Reading the interface between a minibinder and a Novosphingobium transcriptional regulator

The target sequence: MPDPGLKIAQELMADADARHVIAELSCWYDDKIPYAREVARDIGMPVEQLRGILQRLIAGGYATYGPLFREDDGMPIGSSYWLTETGEQLRLVMPGFAQAVLSR

The starting binder, 64 residues long: RRYRTFEEMLALRRAGKLPPLPPLPPDGRFPLEHEEDMTPRDERIIEEWLRIYREELERQRRAQ

A model of the two together, with the target as the first chain:
Amino acid sequence: MPDPGLKIAQELMADADARHVIAELSCWYDDKIPYAREVARDIGMPVEQLRGILQRLIAGGYATYGPLFREDDGMPIGSSYWLTETGEQLRLVMPGFAQAVLSR
Amino acid sequence: RRYRTFEEMLALRRAGKLPPLPPLPPDGRFPLEHEEDMTPRDERIIEEWLRIYREELERQRRAQ
Repeated sequence: MPDPGLKIAQELMADADARHVIAELSCWYDDKIPYAREVARDIGMPVEQLRGILQRLIAGGYATYGPLFREDDGMPIGSSYWLTETGEQLRLVMPGFAQAVLSR
Repeated sequence: RRYRTFEEMLALRRAGKLPPLPPLPPDGRFPLEHEEDMTPRDERIIEEWLRIYREELERQRRAQ
């Protein structure tokens, strides 16, 4: 019997737009963590659709949200979204992700 | 280049590893842009960090 978290993961993996978001979303250790509107622009998705996908990722524990701070000078940036450790693990097993990494 | 969460910044502070902090603008606040996604919780985090930032600025000034 699938648990609720597995159901969310299955729904996300069936949604090509959600997979695109998971593939492109930053991790906490990345050099650049863009705001939601910047992610939406970069992947060519309406921002409200992106926000809906982000809320599903947060509900599943695959993403989180909050202010971030530059390590170099302590200055905050506005609130941003990034993959959690669990979200990174989901991305690694996602169909086509390894191929996208190798094509870079 | 690297970003940290609030909790990670607090850990850096406890370890004495905060970087040199630039001075605040004349209004004494962070120059944040694009705040449309900011929640009240996030605002409280930023205000708490501002308080810490000011304390650390003073500490760094005195250490020089």

The target is a transcriptional regulator from Novosphingobium, or possibly one domain of it. The site centres on target Tyr65 through Trp82, where strands flank a loop carrying acidic Glu71, Asp72 and Asp73. Target Trp28 through Glu38, with Arg51, complete the surface, which the binder meets with two helices and long loops. Every structure and outcome here is a computed prediction, not a laboratory measurement. Each variant mutates the incumbent, the best binder so far.

The first variant combines Leu32Phe and Asp42Thr. Binder Leu32, in a loop, rests on target Pro76 and Ile77; Asp42, in the second helix, touches target Tyr65 and Pro67 and hydrogen-bonds to Ser79. Predicted binding comes out about level with the incumbent, which stays. Phe32 also reaches target Gly78, while Thr42 loses the hydrogen bond, so the effects may be small or may cancel.

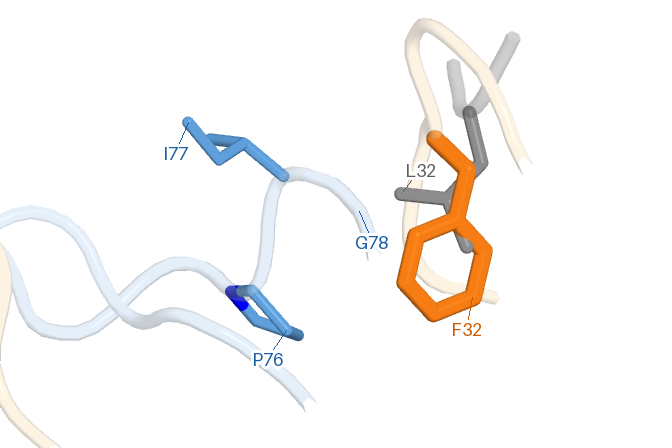
Leu32Phe, with the old side chain gray, the new one orange, and target Pro76, Ile77 and Gly78 blue. The close-ups each come from a single predicted structure, whose polar contacts are dashed; only those that persist from model to model count as bonds in the text.

Arg4Tyr changes a loop residue that pairs its backbone with target Phe69 and forms a salt bridge with Glu71. There is reason to expect weaker binding. Tyrosine keeps the backbone bond and packing but carries no charge, so the lost salt bridge is the likely cost.

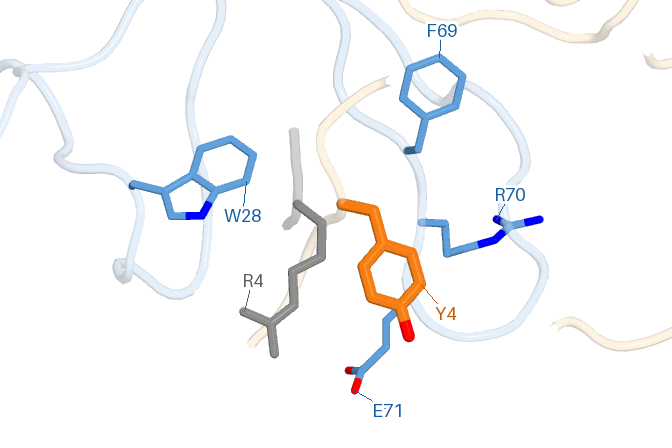
Arg4Tyr beside target Trp28, Phe69, Arg70 and Glu71.

Pro22Ser and His34Asn alter loop residues: the proline lies against target Asp73 and Met75, while the histidine touches target Tyr35 and hydrogen-bonds to Arg37. As modelled, this variant looks like a better binder, and it becomes the incumbent. Ser22 hydrogen-bonds to target Asp73, and Asn34 pairs its backbone with target Ile77. Either small polar residue could help seat the loop.

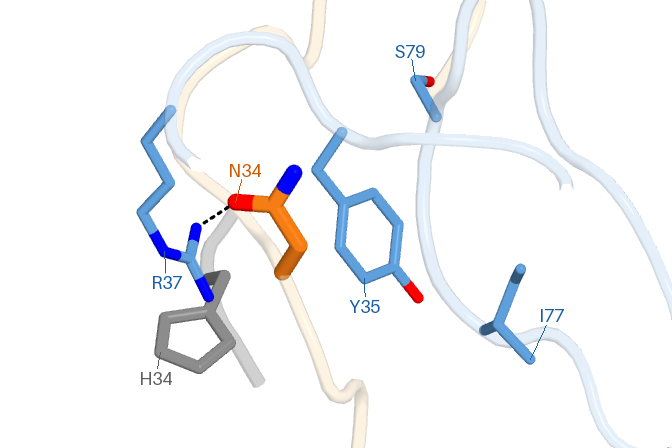
His34Asn beside target Tyr35, Arg37, Ile77 and Ser79.

Thr5Tyr and Pro31Tyr replace loop residues touching target Trp82 and Met75, respectively. The predicted result is a large loss in binding. Tyr5 finds no stable partner, Tyr31 only grazes target Pro76, and the binder shifts, losing the backbone bond from its Arg2 to target Glu71. One or both rings may be too bulky.

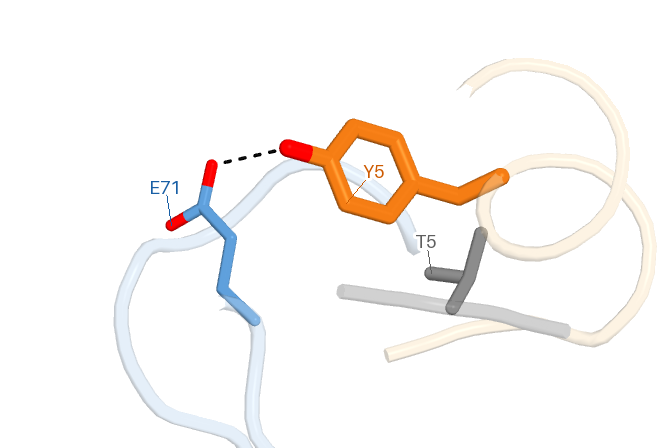
Thr5Tyr near target Glu71, with the old binder overlaid on the new pose.

Next, Arg4Tyr accompanies Asn34His. Binder Arg4 pairs with target Glu71, and Asn34 contacts target Tyr35 and Ile77. Binding is expected to weaken. The Glu71 salt bridge and the Ile77 backbone bond both disappear, but since Arg4Tyr is unfavorable alone, the histidine's share is unclear.

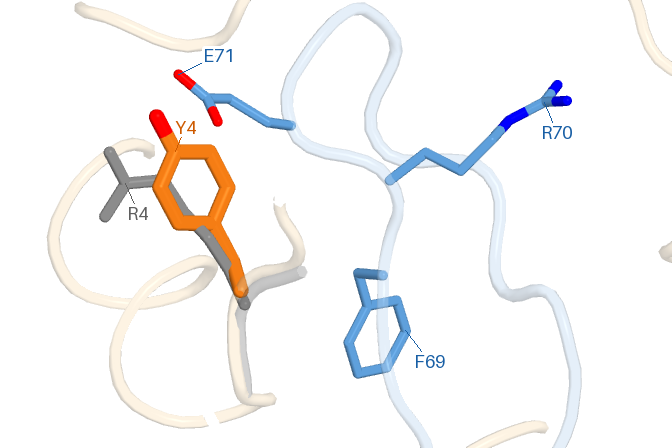
Arg4Tyr beside target Phe69, Arg70 and Glu71.

Trp49Leu and Tyr53Thr change the second helix. The tryptophan leans on target Phe69 and hydrogen-bonds to the Gly74 backbone; the tyrosine covers target Gly74 and Met75 and bonds to the Asp73 backbone. The variant looks like a worse binder in prediction. Leu49 keeps only Phe69 and Thr53 makes no lasting contact, suggesting that shorter side chains cannot reach the target loop.

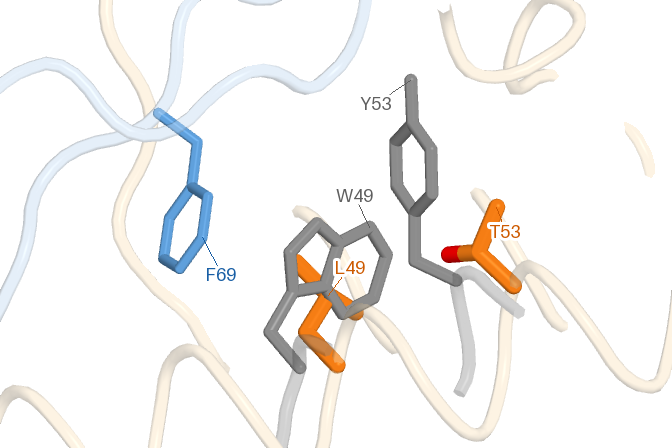
Trp49Leu and Tyr53Thr near target Phe69, with the old binder overlaid on the new pose.

Phe6Ile changes a first-helix contact with target Phe69, while Glu33Leu replaces a loop residue bonded to target Tyr35, Arg70 and the Ile77 backbone. The computed result is parity, and neither is kept. Ile6 still meets Phe69, and Leu33 lies on target Pro76 and Ile77, where nonpolar packing may offset the lost polar bonds.

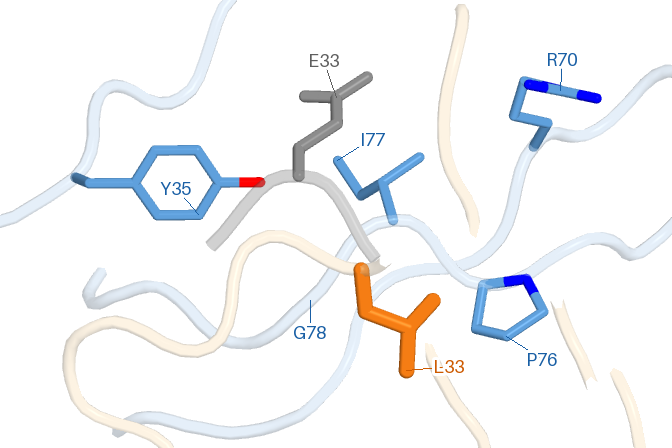
Glu33Leu beside target Tyr35, Arg70, Pro76 and Ile77.

Met9Asp changes another first-helix residue resting on target Phe69. There is reason to expect much weaker binding. Asp9 holds no contact, and binder Arg4 loses its salt bridge to target Glu71. A short, charged side chain is probably a poor partner for an aromatic ring, especially beside an acidic loop.

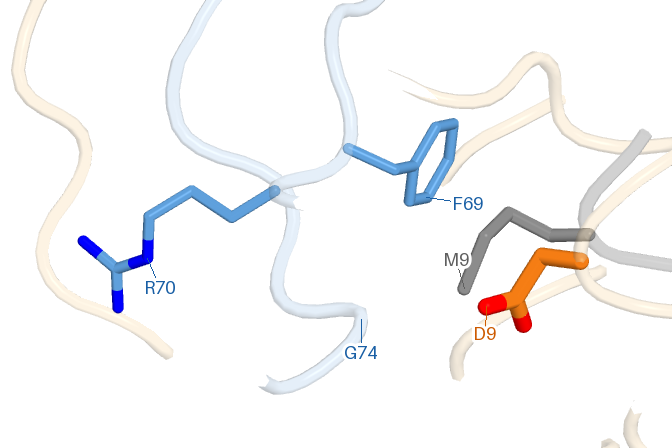
Met9Asp beside target Phe69, Arg70 and Gly74.

Arg29Lys and Phe30Pro alter loop neighbours; the arginine has no regular partner, and the phenylalanine covers target Met75 and Pro76. The modelled variant looks like a better binder and becomes the incumbent. Lys29 stays free, Pro30 touches only Pro76, and binder Leu24 now meets target Met75. Proline might stiffen the loop usefully, but the contacts do not clearly explain the gain or separate the mutations.

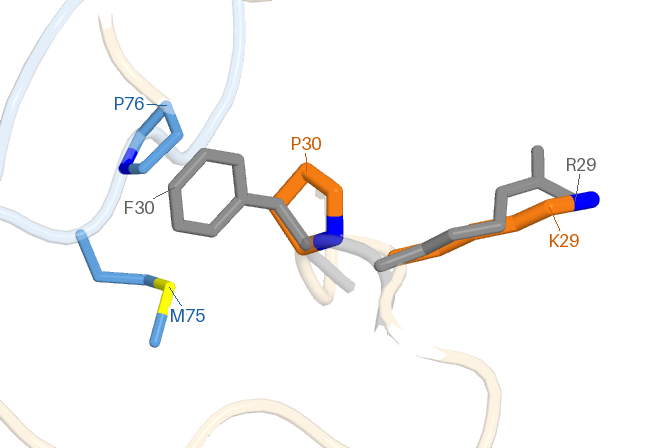
Phe30Pro and Arg29Lys near target Met75 and Pro76.

Tyr3Arg replaces a loop residue lying against target Leu68 and Ile77. The predicted result is a gain in binding, and the mutation is carried forward. Arginine keeps both contacts, adds packing against target Lys32 and Tyr35, hydrogen-bonds to the target's Ile33 backbone and forms a salt bridge with its Glu38. These additions apparently outweigh the nearby positive charge of Lys32.

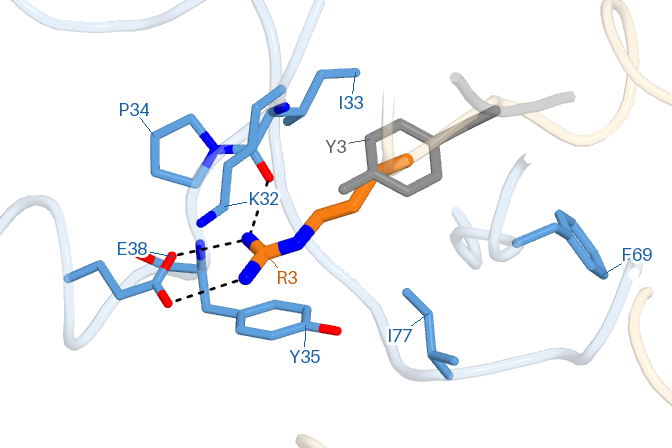
Tyr3Arg among target Lys32, Ile33, Tyr35, Glu38 and Ile77.

Ser22Pro restores the original residue where serine hydrogen-bonds to target Asp73. Binding is expected to be neither stronger nor weaker, so serine stays. Proline touches Asp73 without the bond. This hints that His34Asn mattered more in the earlier pair, although the binder has changed since.

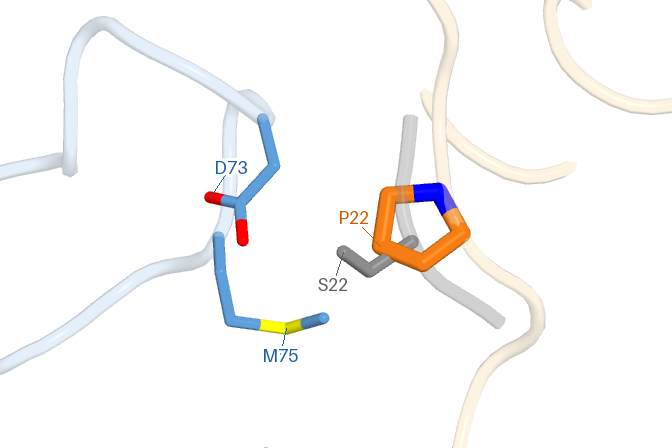
Ser22Pro beside target Asp73 and Met75.

Leu32Glu and Asp42Ala revisit the leucine on target Pro76 and Ile77 and the aspartate bonded to target Ser79. In prediction, this looks like a far worse binder. Glu32 loses its footing, and Ala42 only brushes target Tyr65 and Pro67. The first variant gave up the same Ser79 bond without net harm, so charge at position 32 is the likelier cause, though it is not tested alone.

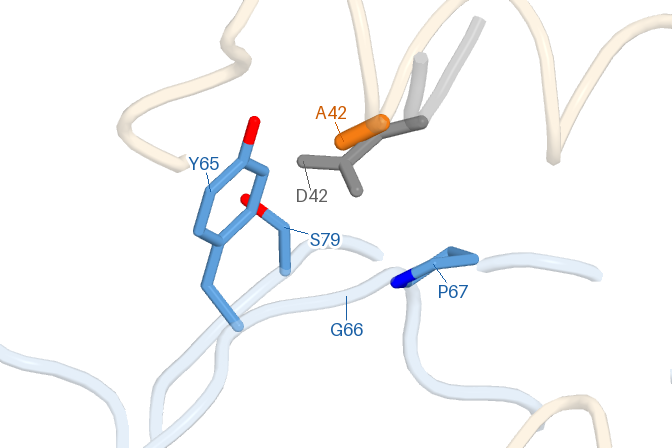
Asp42Ala beside target Tyr65, Gly66, Pro67 and Ser79.

Thr39Met and Arg41Leu change residues around the start of the second helix. Both touch target Tyr65, and the arginine hydrogen-bonds to its backbone. The computed result is a loss relative to the incumbent. Both replacements still touch Tyr65, but that bond goes, as does the one from binder Asp37 to target Tyr81. This edge may prefer polar partners.

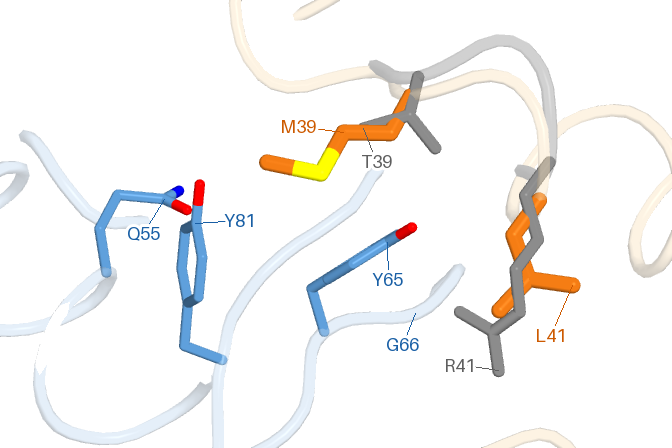
Thr39Met and Arg41Leu near target Gln55, Tyr65, Gly66 and Tyr81.

Pro20Arg changes a loop residue at the fringe of target Asp72 and Asp73. There is reason to expect little change in binding, and proline stays. Despite its complementary charge, arginine only grazes the same aspartates and forms no salt bridge, perhaps because the position is too peripheral.

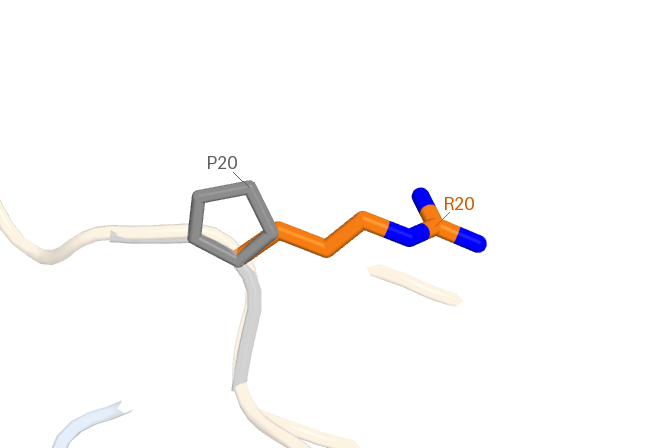
Pro20Arg, with no target residue near enough to be drawn.

Arg3Tyr and Glu36Tyr replace loop residues that form salt bridges, the arginine with target Glu38 and the glutamate with target Arg37 and Arg51. As modelled, the variant looks like a worse binder. Tyr3 retains only target Leu68 and Ile77, and Tyr36 skims Arg51. Undoing Tyr3Arg could explain the loss by itself, leaving the value of Glu36 uncertain.

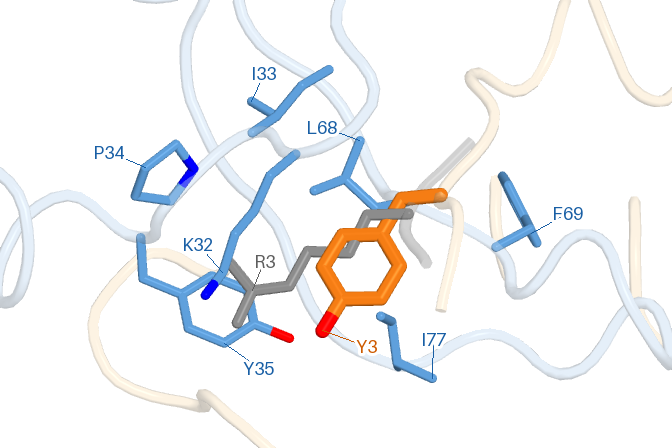
Arg3Tyr among target Lys32, Ile33, Tyr35, Leu68 and Ile77.

Arg13Lys and Arg41Glu alter one residue in each helix. Binder Arg13 has no consistent contact with the target, while Arg41 touches target Tyr65 and bonds to its backbone. The predicted result is parity, and neither is kept. Lys13 remains unengaged, and Glu41 makes its own hydrogen bond to Tyr65, suggesting that hydrogen bonding matters more here than the sign of the charge.

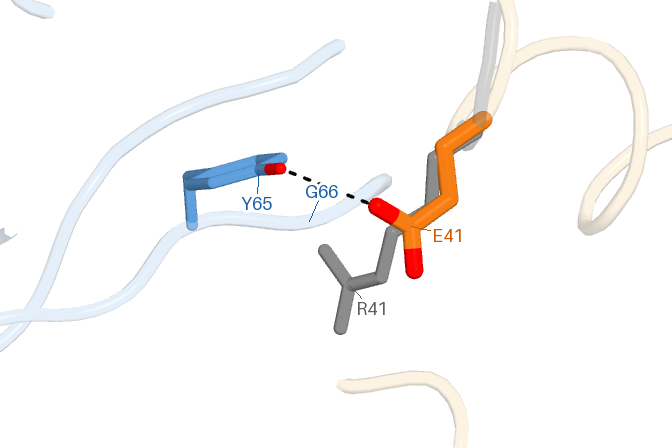
Arg41Glu beside target Tyr65 and Gly66.

Asp37Trp and Tyr53Leu replace a loop aspartate that forms a salt bridge with target Arg51 and hydrogen-bonds to Ser79 and Tyr81, and the helical tyrosine that meets target Asp73, Gly74 and Met75. Binding is expected to be much weaker. Trp37 merely brushes target Ser79, Leu53 loses touch with the target, and binder Asp42 gives up its Ser79 bond. Removing two polar anchors probably explains the loss, though their shares cannot be separated.

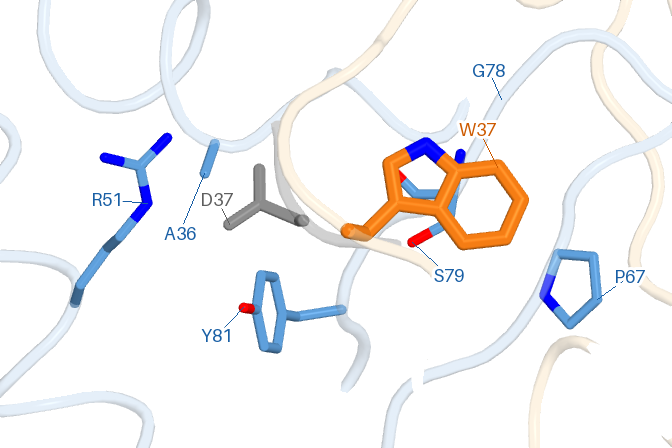
Asp37Trp near target Arg51, Gly78, Ser79 and Tyr81.

The best design overall is the incumbent established by Tyr3Arg, which also carries Pro22Ser, Arg29Lys, Phe30Pro and His34Asn. It is predicted to bind far better than the starting binder, and its interface is modelled with confidence.

The final sequence: RRRRTFEEMLALRRAGKLPPLSPLPPDGKPPLENEEDMTPRDERIIEEWLRIYREELERQRRAQ

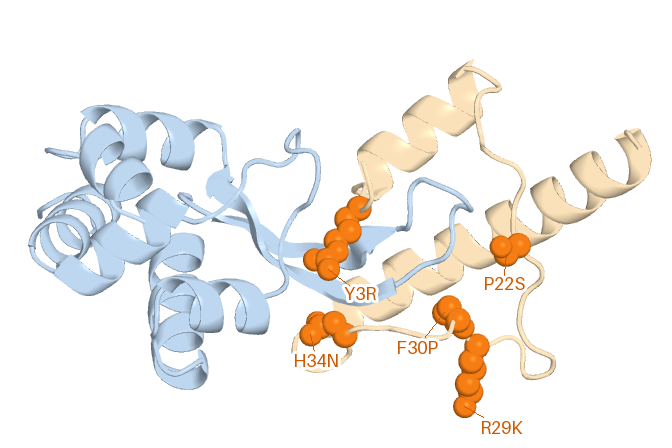
The final complex, with the target pale blue, the binder pale orange, and side chains that differ from the start as orange spheres.

Against this target, the predictions favor arginines at binder positions 3 and 4, pairing with target Glu38 and Glu71, and a nonpolar side chain such as methionine at position 9, against target Phe69. Each of these preferences rests on a single mutation.

Paired mutations point more tentatively to a hydrophobic residue at binder position 32, over target Pro76 and Ile77, to Asn34 beside target Tyr35, and to Lys29 with Pro30 in the binder loop. They also favor acids at positions 36 and 37 facing target Arg51, polar residues at 39 and 41 near target Tyr65, and large hydrogen-bonding aromatics at 49 and 53 that reach the target loop's backbone. Binder positions 6, 13, 20, 22 and 33 appear more tolerant. The predictions disfavor negative charge at 9 or 32, bulky rings at 5, 31 or 37, and shorter side chains at 49 and 53.